Replacements in a two-helix minibinder against a lipocalin-like domain

The target is a lipocalin-like domain-containing protein from Chloroflexota, and the chain used here may be only one domain of it. Lipocalins typically fold as a small beta barrel that holds greasy small molecules.

Target sequence: MIPSILGKWQQPAGQAFAGLWFQFNCDGTFQAGYPEMGITSSGTYQAQEGLIEMDQTQHTLGLTGHFDGRYSIEGNMLILNLADLGTPRSDSLEGRNRRLYQKVSE

The site combines several loops with short stretches of strand and helix. Gly14, Gln15, Ala16 and Phe17 form one loop, Leu61 and Leu63 lie in another, and Glu94, Gly95, Arg96 and Arg98 in a third. Tyr34 and Arg99 sit in strands, Glu36 and Met37 in a helical turn. The surface therefore offers greasy patches, an acidic residue and a cluster of arginines.

The binder is a minibinder of 76 residues that meets this site with two helices.

Starting binder sequence: SLLREYEREMERLLRRYERGKRELIEEFTRKYRSGDDVSREALREFISKYFALADRYQDEAQEVEEEYRRELARAQ

Predicted structure:
Amino acid sequence: MIPSILGKWQQPAGQAFAGLWFQFNCDGTFQAGYPEMGITSSGTYQAQEGLIEMDQTQHTLGLTGHFDGRYSIEGNMLILNLADLGTPRSDSLEGRNRRLYQKVSE
Amino acid sequence: SLLREYEREMERLLRRYERGKRELIEEFTRKYRSGDDVSREALREFISKYFALADRYQDEAQEVEEEYRRELARAQ
């Protein structure tokens, strides 16, 4: 049983995309942001049993579409591996698209 | 010490990556500030270069960590 992905998660210092964050809401919506570039995005998601599907419907630079991915939660750490737009999810959490996030309070 | 050398090497990699990332972002956003339209192809190219830079950083950082682990095991 994988813990809930609900809440806000941000890549910590030292990560390739430090500061990038996701917020997953209980109503099935998400928001995301990358402050260094002034980018925000939003859409809908479904996450269950380590599998996540996201439909990004708004993005500052117009990068909309469907993402397939995998996730794992270990304490205050979210590991998220989202495949590139329109490509199938990886068969594991490992690989180039593996990113680490830390839980942000609230 | 081995730990101090590891920390210095990791910091050097991060600073180089952050500098390269900042340069890419500044070049891309300069076009927006000048009023130029950004084509889909230009955006795709920027994202490709950015991810390539990030991938190189992650690969290099992993190599440094693996070398440190090997050196630590050898010293035991």
């Amino acid at each position: 049983m994988i813990p809930s992905i609900l809440g806000k998660w941000q890549q910590p210092a030292g990560q390739a995309f430090a500061g990038l964050w996701f917020q997953f809401n209980c109503d099935g919506t998400f928001q995301a942001g990358y402050p260094e570039m002034g980018i925000t995005s939003s859409g809908t998601y479904q996450a269950q049993e380590g599998l996540i599907e996201m439909d990004q419907t708004q993005h500052t630079l117009g990068l909309t579409g469907h993402f397939d991915g995998r996730y794992s939660i270990e304490g205050n750490m979210l590991i998220l591996n989202l495949a590139d737009l329109g490509t199938p999810r990886s068969d594991s959490l490992e690989g180039r698209n593996r990113r680490l996030y830390q839980k942000v309070s609230e | 010490s081995l730990l101090r050398e590891y920390e210095r090497e990791m910091e050097r990699l991060l600073r180089r990556y952050e500098r390269g990332k900042r340069e890419l972002i500044e070049e891309f956003t300069r076009k927006y500030r000048s009023g130029d339209d950004v084509s889909r192809e230009a955006l795709r190219e920027f994202i490709s270069k950015y991810f390539a830079l990030a991938d190189r950083y992650q690969d290099e950082a992993q190599e440094v960590e693996e070398e440190y682990r090997r050196e630590l095991a050898r010293a035991q």

Each step below tested one or two replacements on the parent, meaning the best design up to that point. The structures and the binding effects are plausible, but all of them are computed predictions and none has been measured.

The first step was Phe51Ala, on the second helix. In the parent, Phe51 lay against the target's Phe17. Predicted binding was essentially unchanged, and the parent stayed as it was. Ala51 had no steady contact with the target. Phe17 was also covered by the binder's Tyr50 and Ala54, which may be why the loss of one aromatic ring cost so little.

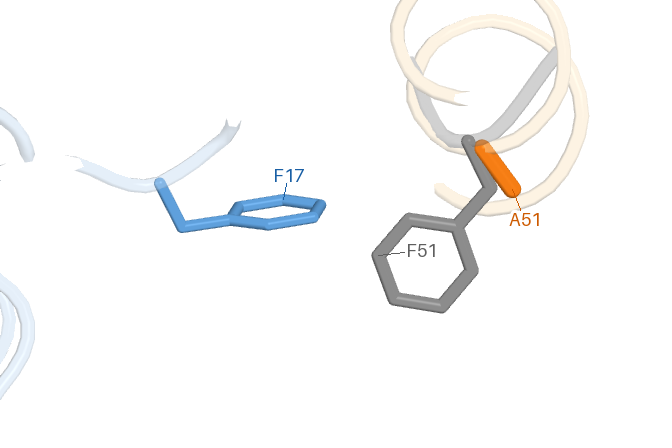
Phe51Ala, with the old side chain in gray, the new one in orange and the target's Phe17 in blue. The close-ups each come from a single predicted structure, whose polar contacts are dashed; a bond that most other predictions lack is treated as absent in the text.

The second step paired Leu43Thr with Tyr57Asn, both on the second helix. Leu43 had been packed between the target's Leu61 and Leu63, while Tyr57 hydrogen-bonded to the backbone of Gly14 and rested on Ala16. The pair was a far poorer predicted binder and was dropped. The model gave no reliable placement for this variant, so its contacts cannot be read. Both replacements put a smaller, more polar side chain where a large one had been, which probably weakened the packing, but the step cannot say which mattered more.

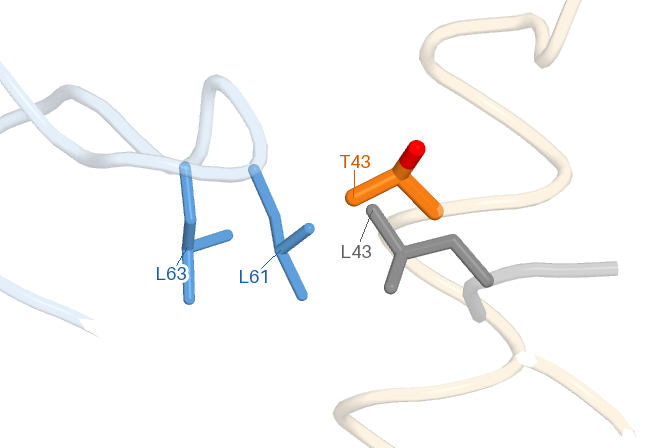
Leu43Thr, shown with the target's Leu61 and Leu63.

Next came Lys21Arg on the first helix together with Leu43Phe on the second. Lys21 formed a salt bridge with the target's Glu36, and Leu43 again covered Leu61 and Leu63. This design was predicted to bind worse, so the parent was kept. Arg21 held the salt bridge and added a hydrogen bond to Tyr34, and Phe43 still touched both leucines. The losses lay elsewhere: the binder's Leu14 no longer packed on Gly14, nor Tyr57 on Ala16. The bulkier side chains may have shifted the helices slightly, though neither can be singled out.

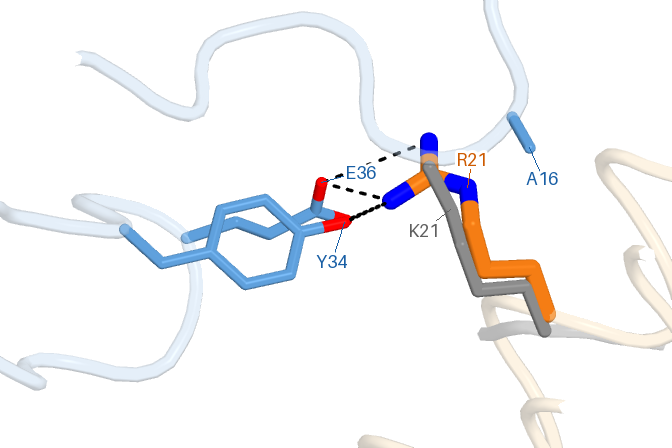
Lys21Arg, shown with the target's Ala16, Tyr34 and Glu36.

The fourth step was Asp55Gly, on the second helix. Asp55 packed against the target's Arg96 and formed a salt bridge with it. Predicted binding was improved, and Gly55 was carried forward into the new parent. All that remained at this position was a slight contact with Arg96. Removing an acid that pairs with an arginine would normally be expected to hurt, and the listed contacts do not explain why the prediction went the other way.

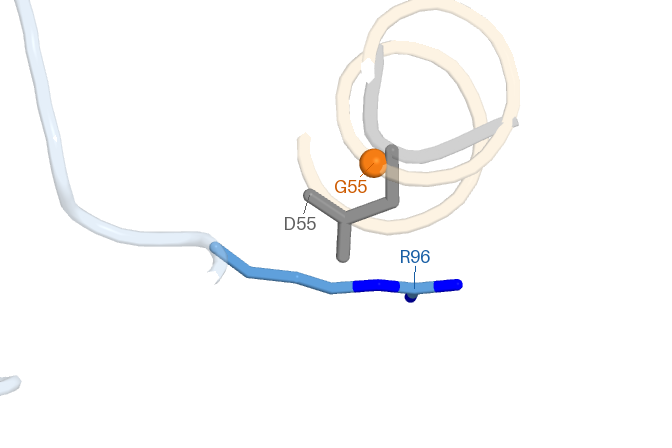
Asp55Gly, shown with the target's Arg96.

On this new parent, Lys21Leu was combined with Gly55Glu. Lys21 still paired with Glu36, and Gly55 only grazed Arg96. The combination was predicted to bind far worse and was discarded. No trustworthy arrangement of the complex came out of the model, so there are no new contacts to describe. Leucine cannot pair with the acidic Glu36, which is a likely part of the problem, but the glutamate at position 55 changed at the same time and its share is unknown.

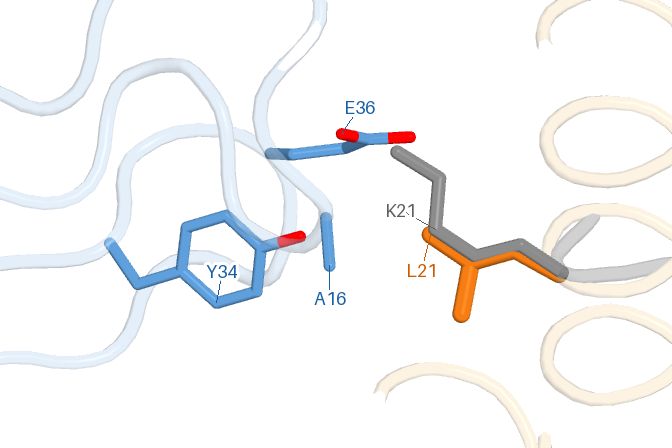
Lys21Leu, laid onto the earlier design's pose, with the target's Ala16, Tyr34 and Glu36.

The sixth step joined Glu18Lys on the first helix to Gln58Leu on the second. Glu18 sat near the target's Glu36, two like charges close together, while Gln58 rested on Ala16 and hydrogen-bonded to the backbone of Arg96. Predicted binding was greatly reduced, and the parent stood. Again the model did not settle on a dependable pose. Lysine should in principle suit an acidic neighbor, whereas leucine cannot make the hydrogen bond that Gln58 made, so the loss of that polar contact is one possible reason. The pairing leaves this unproven.

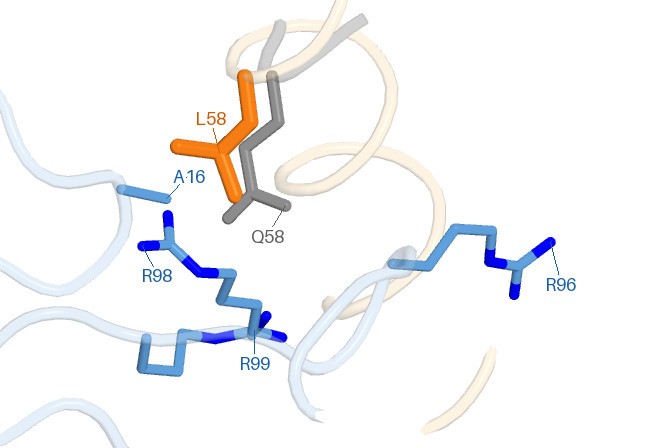
Gln58Leu, shown with the target's Ala16, Arg96, Arg98 and Arg99.

Tyr50Leu followed, on the second helix. Tyr50 packed on the target's Phe17 and Tyr34 and hydrogen-bonded to Tyr34. The replacement was predicted to boost binding, and Leu50 became part of the parent. Leu50 kept its packing on Phe17 but gave up Tyr34. The binder's Lys21 now hydrogen-bonded to Tyr34 and to the backbone of Ala16, while still pairing with Glu36; Gln58 lost its packing on Ala16. A smaller, purely greasy side chain may have left room for the lysine to take over the polar contact.

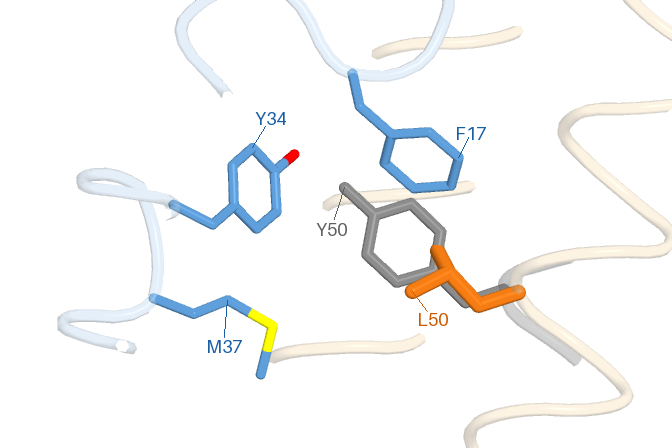
Tyr50Leu, shown with the target's Phe17, Tyr34 and Met37.

The eighth step was Ala52Gly, also on the second helix, where Ala52 came only marginally near the target's Arg96. Glycine left the predicted binding about where it was, and the replacement was not kept. Gly52 had the same slight contact with Arg96, and the binder's Gln58 picked up a hydrogen bond to the backbone of Gly95. Only a methyl group had been removed from a spot with little contact, so a small effect is unsurprising.

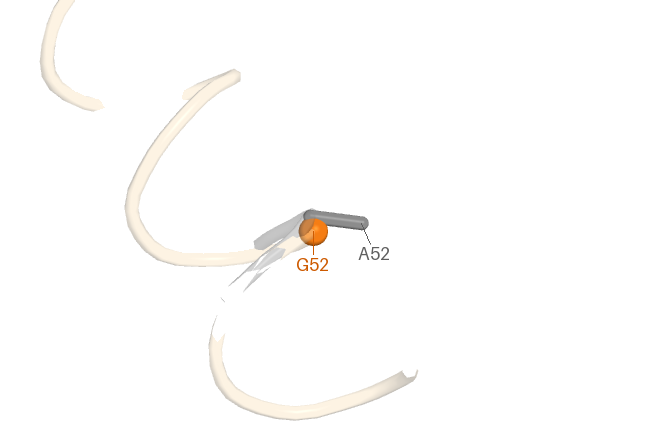
Ala52Gly, where no target residue is close enough to be drawn.

Ile47Val then trimmed a side chain on the second helix that packed on the target's Leu63. The variant was neither a better nor a poorer predicted binder, to any meaningful degree, and the parent was retained. Val47 made only slight contact with Leu63. Valine is slightly smaller than isoleucine but just as greasy, which probably accounts for the near-equal result.

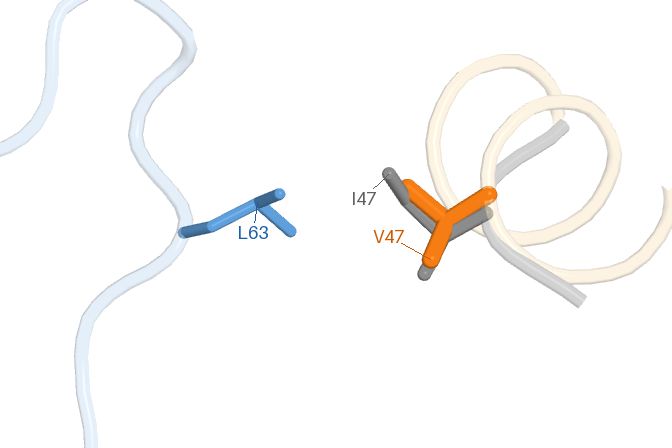
Ile47Val, shown with the target's Leu63.

In the tenth step, Phe46Leu replaced the second-helix aromatic that lay on the target's Met37. This was predicted to diminish binding severely, and Phe46 was kept. Leu46 had no steady contact with the target, and the binder's Leu50 also lost its packing on Phe17. Leucine is greasy too, but it lacks the broad, flat ring of phenylalanine, and it was probably too small to cover Met37.

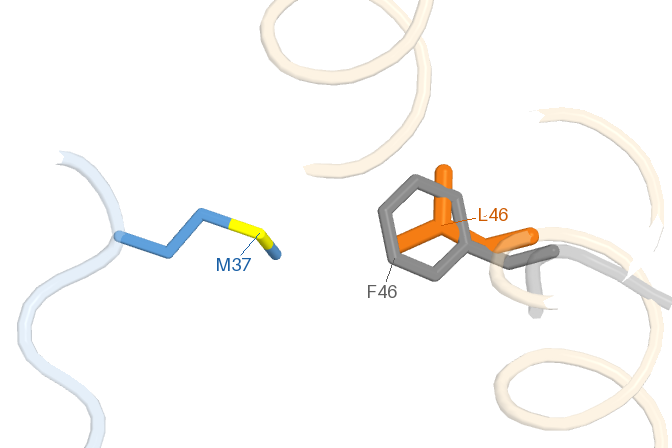
Phe46Leu, shown with the target's Met37.

The eleventh step placed two histidines, Tyr17His on the first helix and Gly55His on the second. Tyr17 rested on the target's Ala16 and hydrogen-bonded to its backbone; Gly55 barely met Arg96. The double variant came out level with the parent in predicted binding and was not adopted. His17 reproduced both of the tyrosine's contacts. His55 packed on Arg96, hydrogen-bonded to its backbone and formed another hydrogen bond with Asn97. These extra polar contacts brought no predicted gain, and the contacts alone do not say why.

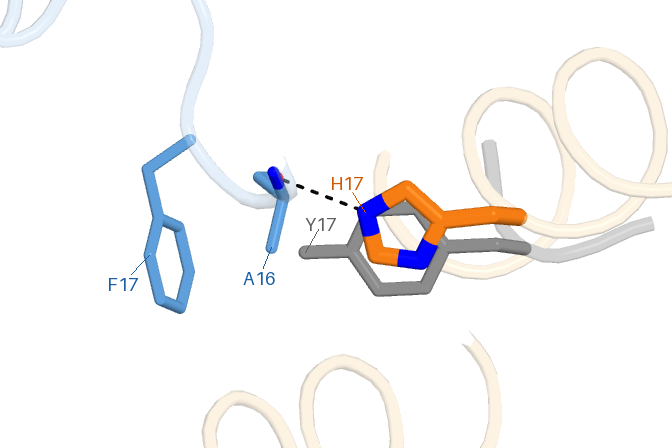
Tyr17His, shown with the target's Ala16 and Phe17.

Ile25Leu on the first helix was then tried with Leu43Glu on the second. Ile25 packed on the target's Glu36 and Met37, and Leu43 on Leu61 and Leu63. The result was a poorer predicted binder, and both replacements were dropped. Leu25 kept Met37 but not Glu36, and Glu43 kept only Leu61. The binder's Phe46 moved from Met37 to Leu61, Leu14 lost Gly14, and Lys21 and Gln58 gained packing on Met37 and Ala16. A charged glutamate is a poor match for two leucines, which may be part of the cause, although Ile25Leu cannot be cleared.

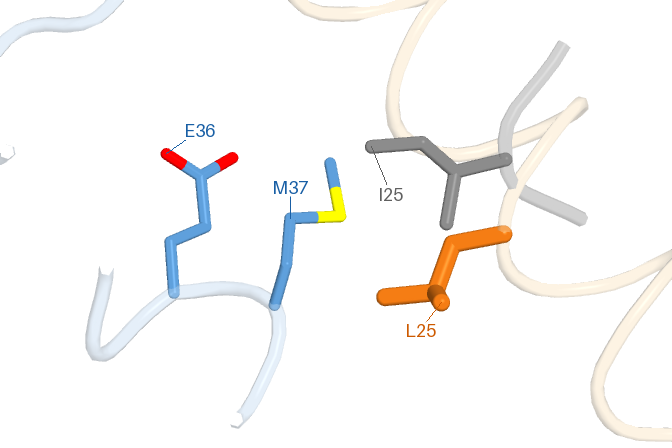
Ile25Leu, shown with the target's Glu36 and Met37.

Position 50 was tested again with Leu50Ser. The parent's Leu50 packed on the target's Phe17. With serine, predicted binding was much reduced, and leucine stayed. Ser50 made only faint contact with Phe17. A small polar side chain offers little to an aromatic ring, so the lost greasy packing is the likely reason.

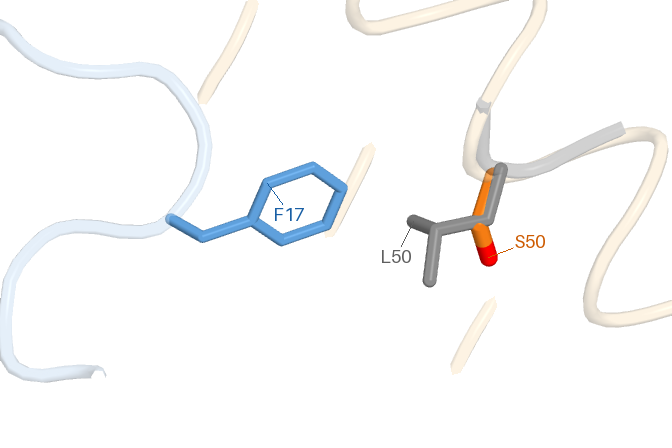
Leu50Ser, shown with the target's Phe17.

The next replacement was Tyr17Gly, on the first helix, at the residue that packed on the target's Ala16 and hydrogen-bonded to its backbone. The variant was predicted to bind far worse, and Tyr17 remained. The model no longer placed the complex with any confidence. Glycine has no side chain with which to make either contact, and that probably explains much of the drop.

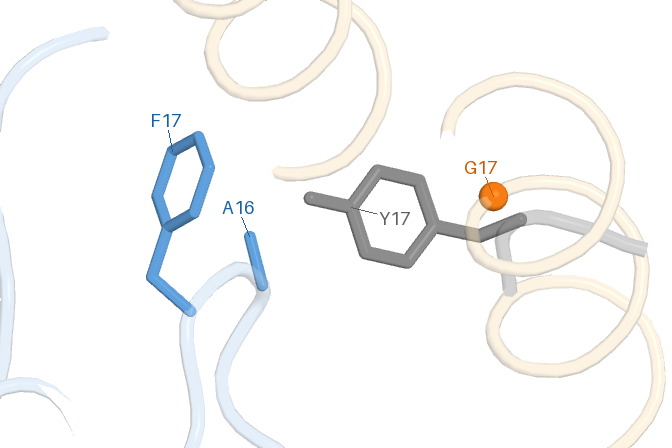
Tyr17Gly, shown with the target's Ala16 and Phe17.

Leu43Ile and Tyr57Phe, both on the second helix, came together in the fifteenth step. Leu43 covered the target's Leu61 and Leu63; Tyr57 packed on Ala16 and hydrogen-bonded to the backbone of Gly14. This pair was a better predicted binder, and both replacements entered the parent. Ile43 touched Leu61 only lightly, and Phe57 held Ala16 without the hydrogen bond to Gly14. In exchange, the backbone of the binder's Ala52 hydrogen-bonded to Arg96, and Gln58 packed on Arg96. Those new contacts with the arginine may underlie the gain, but neither replacement can be credited separately.

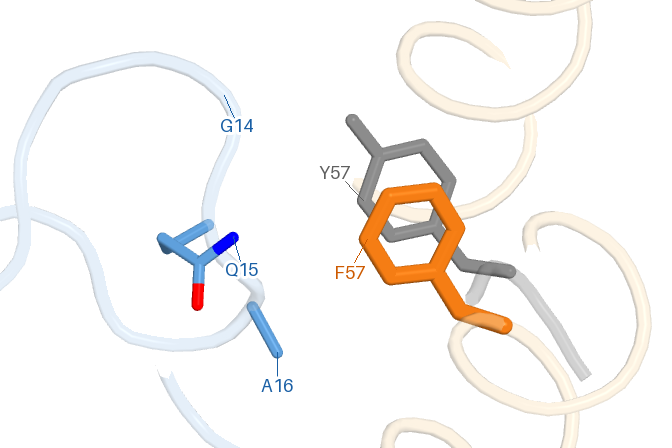
Tyr57Phe, shown with the target's Gly14, Gln15 and Ala16.

Tyr32Ile came next, near the end of the first helix. Tyr32 had packed on the target's Leu61 in the starting design but had no steady contact in the current parent. The change made no real difference to predicted binding, and the tyrosine was kept. Ile32 did not touch the target steadily either, which fits the flat result.

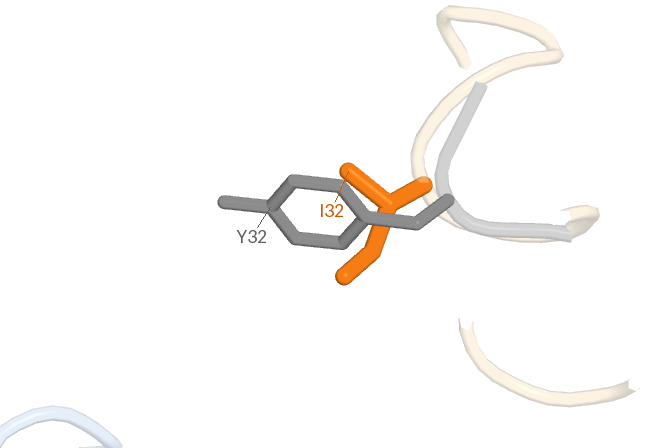
Tyr32Ile, where no target residue is close enough to be drawn.

The seventeenth step combined Ile25Val on the first helix with Ala54Val on the second. Ile25 packed on the target's Met37 and Ala54 on Phe17. The pair was predicted to weaken binding sharply, and the parent was left alone. Val25 still reached Met37, and Val54 touched both Phe17 and Ala16. However, the Ala52 backbone hydrogen bond to Arg96 disappeared, as did the packing of Gln58 and Asp59 on that arginine, though Gln58 now hydrogen-bonded to its backbone. The bulkier Val54 may have pushed the second helix away from Arg96, but Ile25Val could also have contributed.

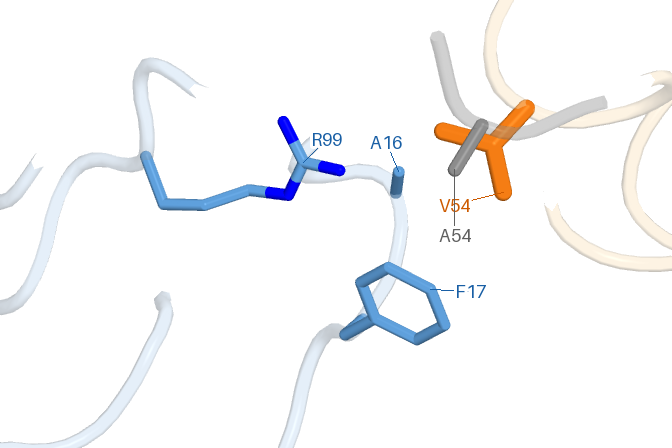
Ala54Val, shown with the target's Ala16, Phe17 and Arg99.

Lys21Ala then tested the first-helix lysine by itself. In the parent, Lys21 formed a salt bridge with the target's Glu36 and hydrogen bonds to Tyr34 and to the backbone of Ala16. Alanine made for a far poorer predicted binder, and the lysine was retained. The model found no convincing pose. Alanine carries no charge and cannot make any of these polar contacts, so their loss is the probable cause.

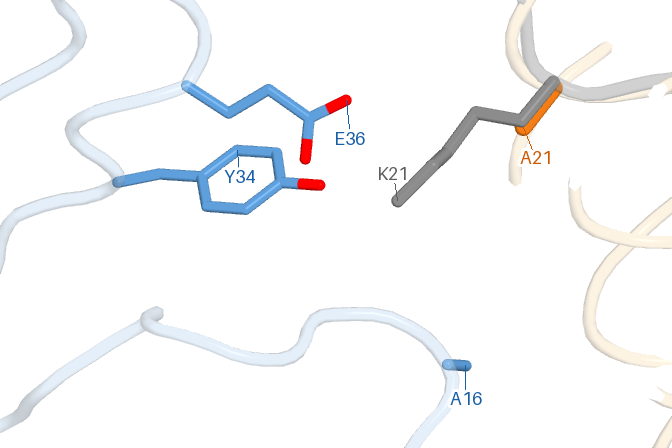
Lys21Ala, laid onto the earlier design's pose, with the target's Ala16, Tyr34 and Glu36.

Tyr17His was tried once more, this time alone and on the current parent, where Tyr17 still packed on the target's Ala16 and hydrogen-bonded to its backbone. Predicted binding stayed about the same, and the tyrosine was kept. His17 made the same two contacts. Both side chains are aromatic and can hydrogen-bond, which would explain why they are interchangeable here.

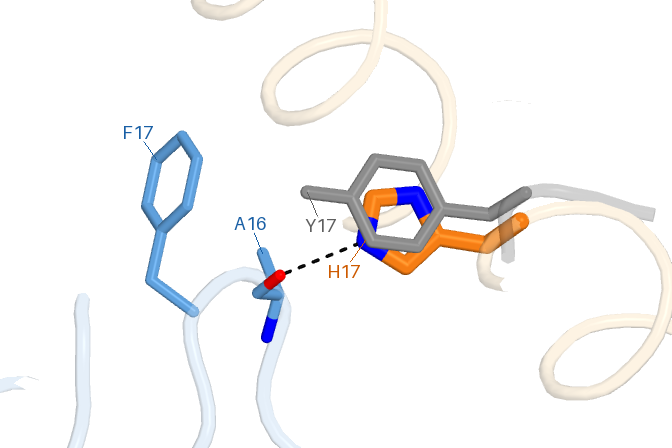
Tyr17His, shown with the target's Ala16 and Phe17.

That was the end of the run. The best design is therefore the parent from the fifteenth step, which differs from the start by Asp55Gly, Tyr50Leu, Leu43Ile and Tyr57Phe. It is predicted to bind far better than the starting design.

Final binder sequence: SLLREYEREMERLLRRYERGKRELIEEFTRKYRSGDDVSREAIREFISKLFALAGRFQDEAQEVEEEYRRELARAQ

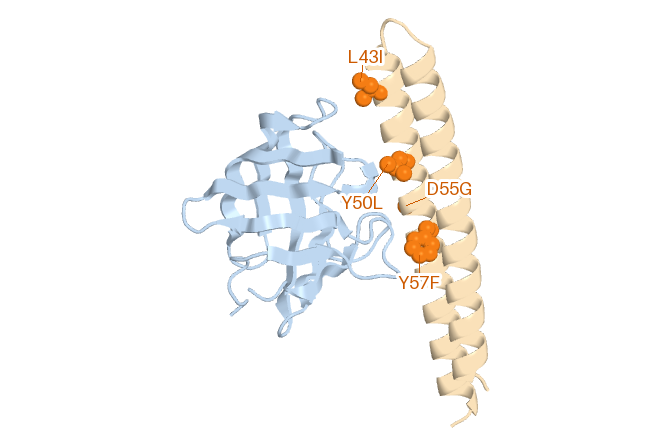
The whole final complex, with the target in pale blue, the binder in pale orange and the side chains that differ from the start as orange spheres.

Taken together, the predictions favor a binder that sets a few well-chosen side chains against this site. On the first helix, position 21 should be a lysine that can reach Glu36, Tyr34 and the backbone of Ala16; alanine alone was very costly, and arginine and leucine failed in company with other changes. Position 17 needs an aromatic side chain that can hydrogen-bond to the Ala16 backbone, and tyrosine or histidine will serve, but not glycine.

On the second helix, position 46 calls for phenylalanine over Met37, since leucine was not enough. Position 50 wants a greasy side chain against Phe17: leucine was predicted to be better than tyrosine, and serine much worse. Position 55 did better with glycine than with aspartate, despite the nearby arginine, so an obvious charge pair is not always worth having.

Some positions are forgiving. Phe51 could become alanine, Ala52 glycine, Ile47 valine and Tyr32 isoleucine with little predicted effect, so these are places where a design can be adjusted for other reasons.

Other lessons are less certain because changes came in pairs. At position 43, isoleucine appeared in an improved design, while threonine, phenylalanine and glutamate appeared only in poorer ones, which hints at a greasy side chain of moderate size. Phenylalanine at position 57 was part of that same improvement, and asparagine there was part of a failure. It also seems prudent to keep Ile25, Ala54 and Gln58 as they are, and to avoid changes that could disturb the contacts with Arg96, until each has been tested alone.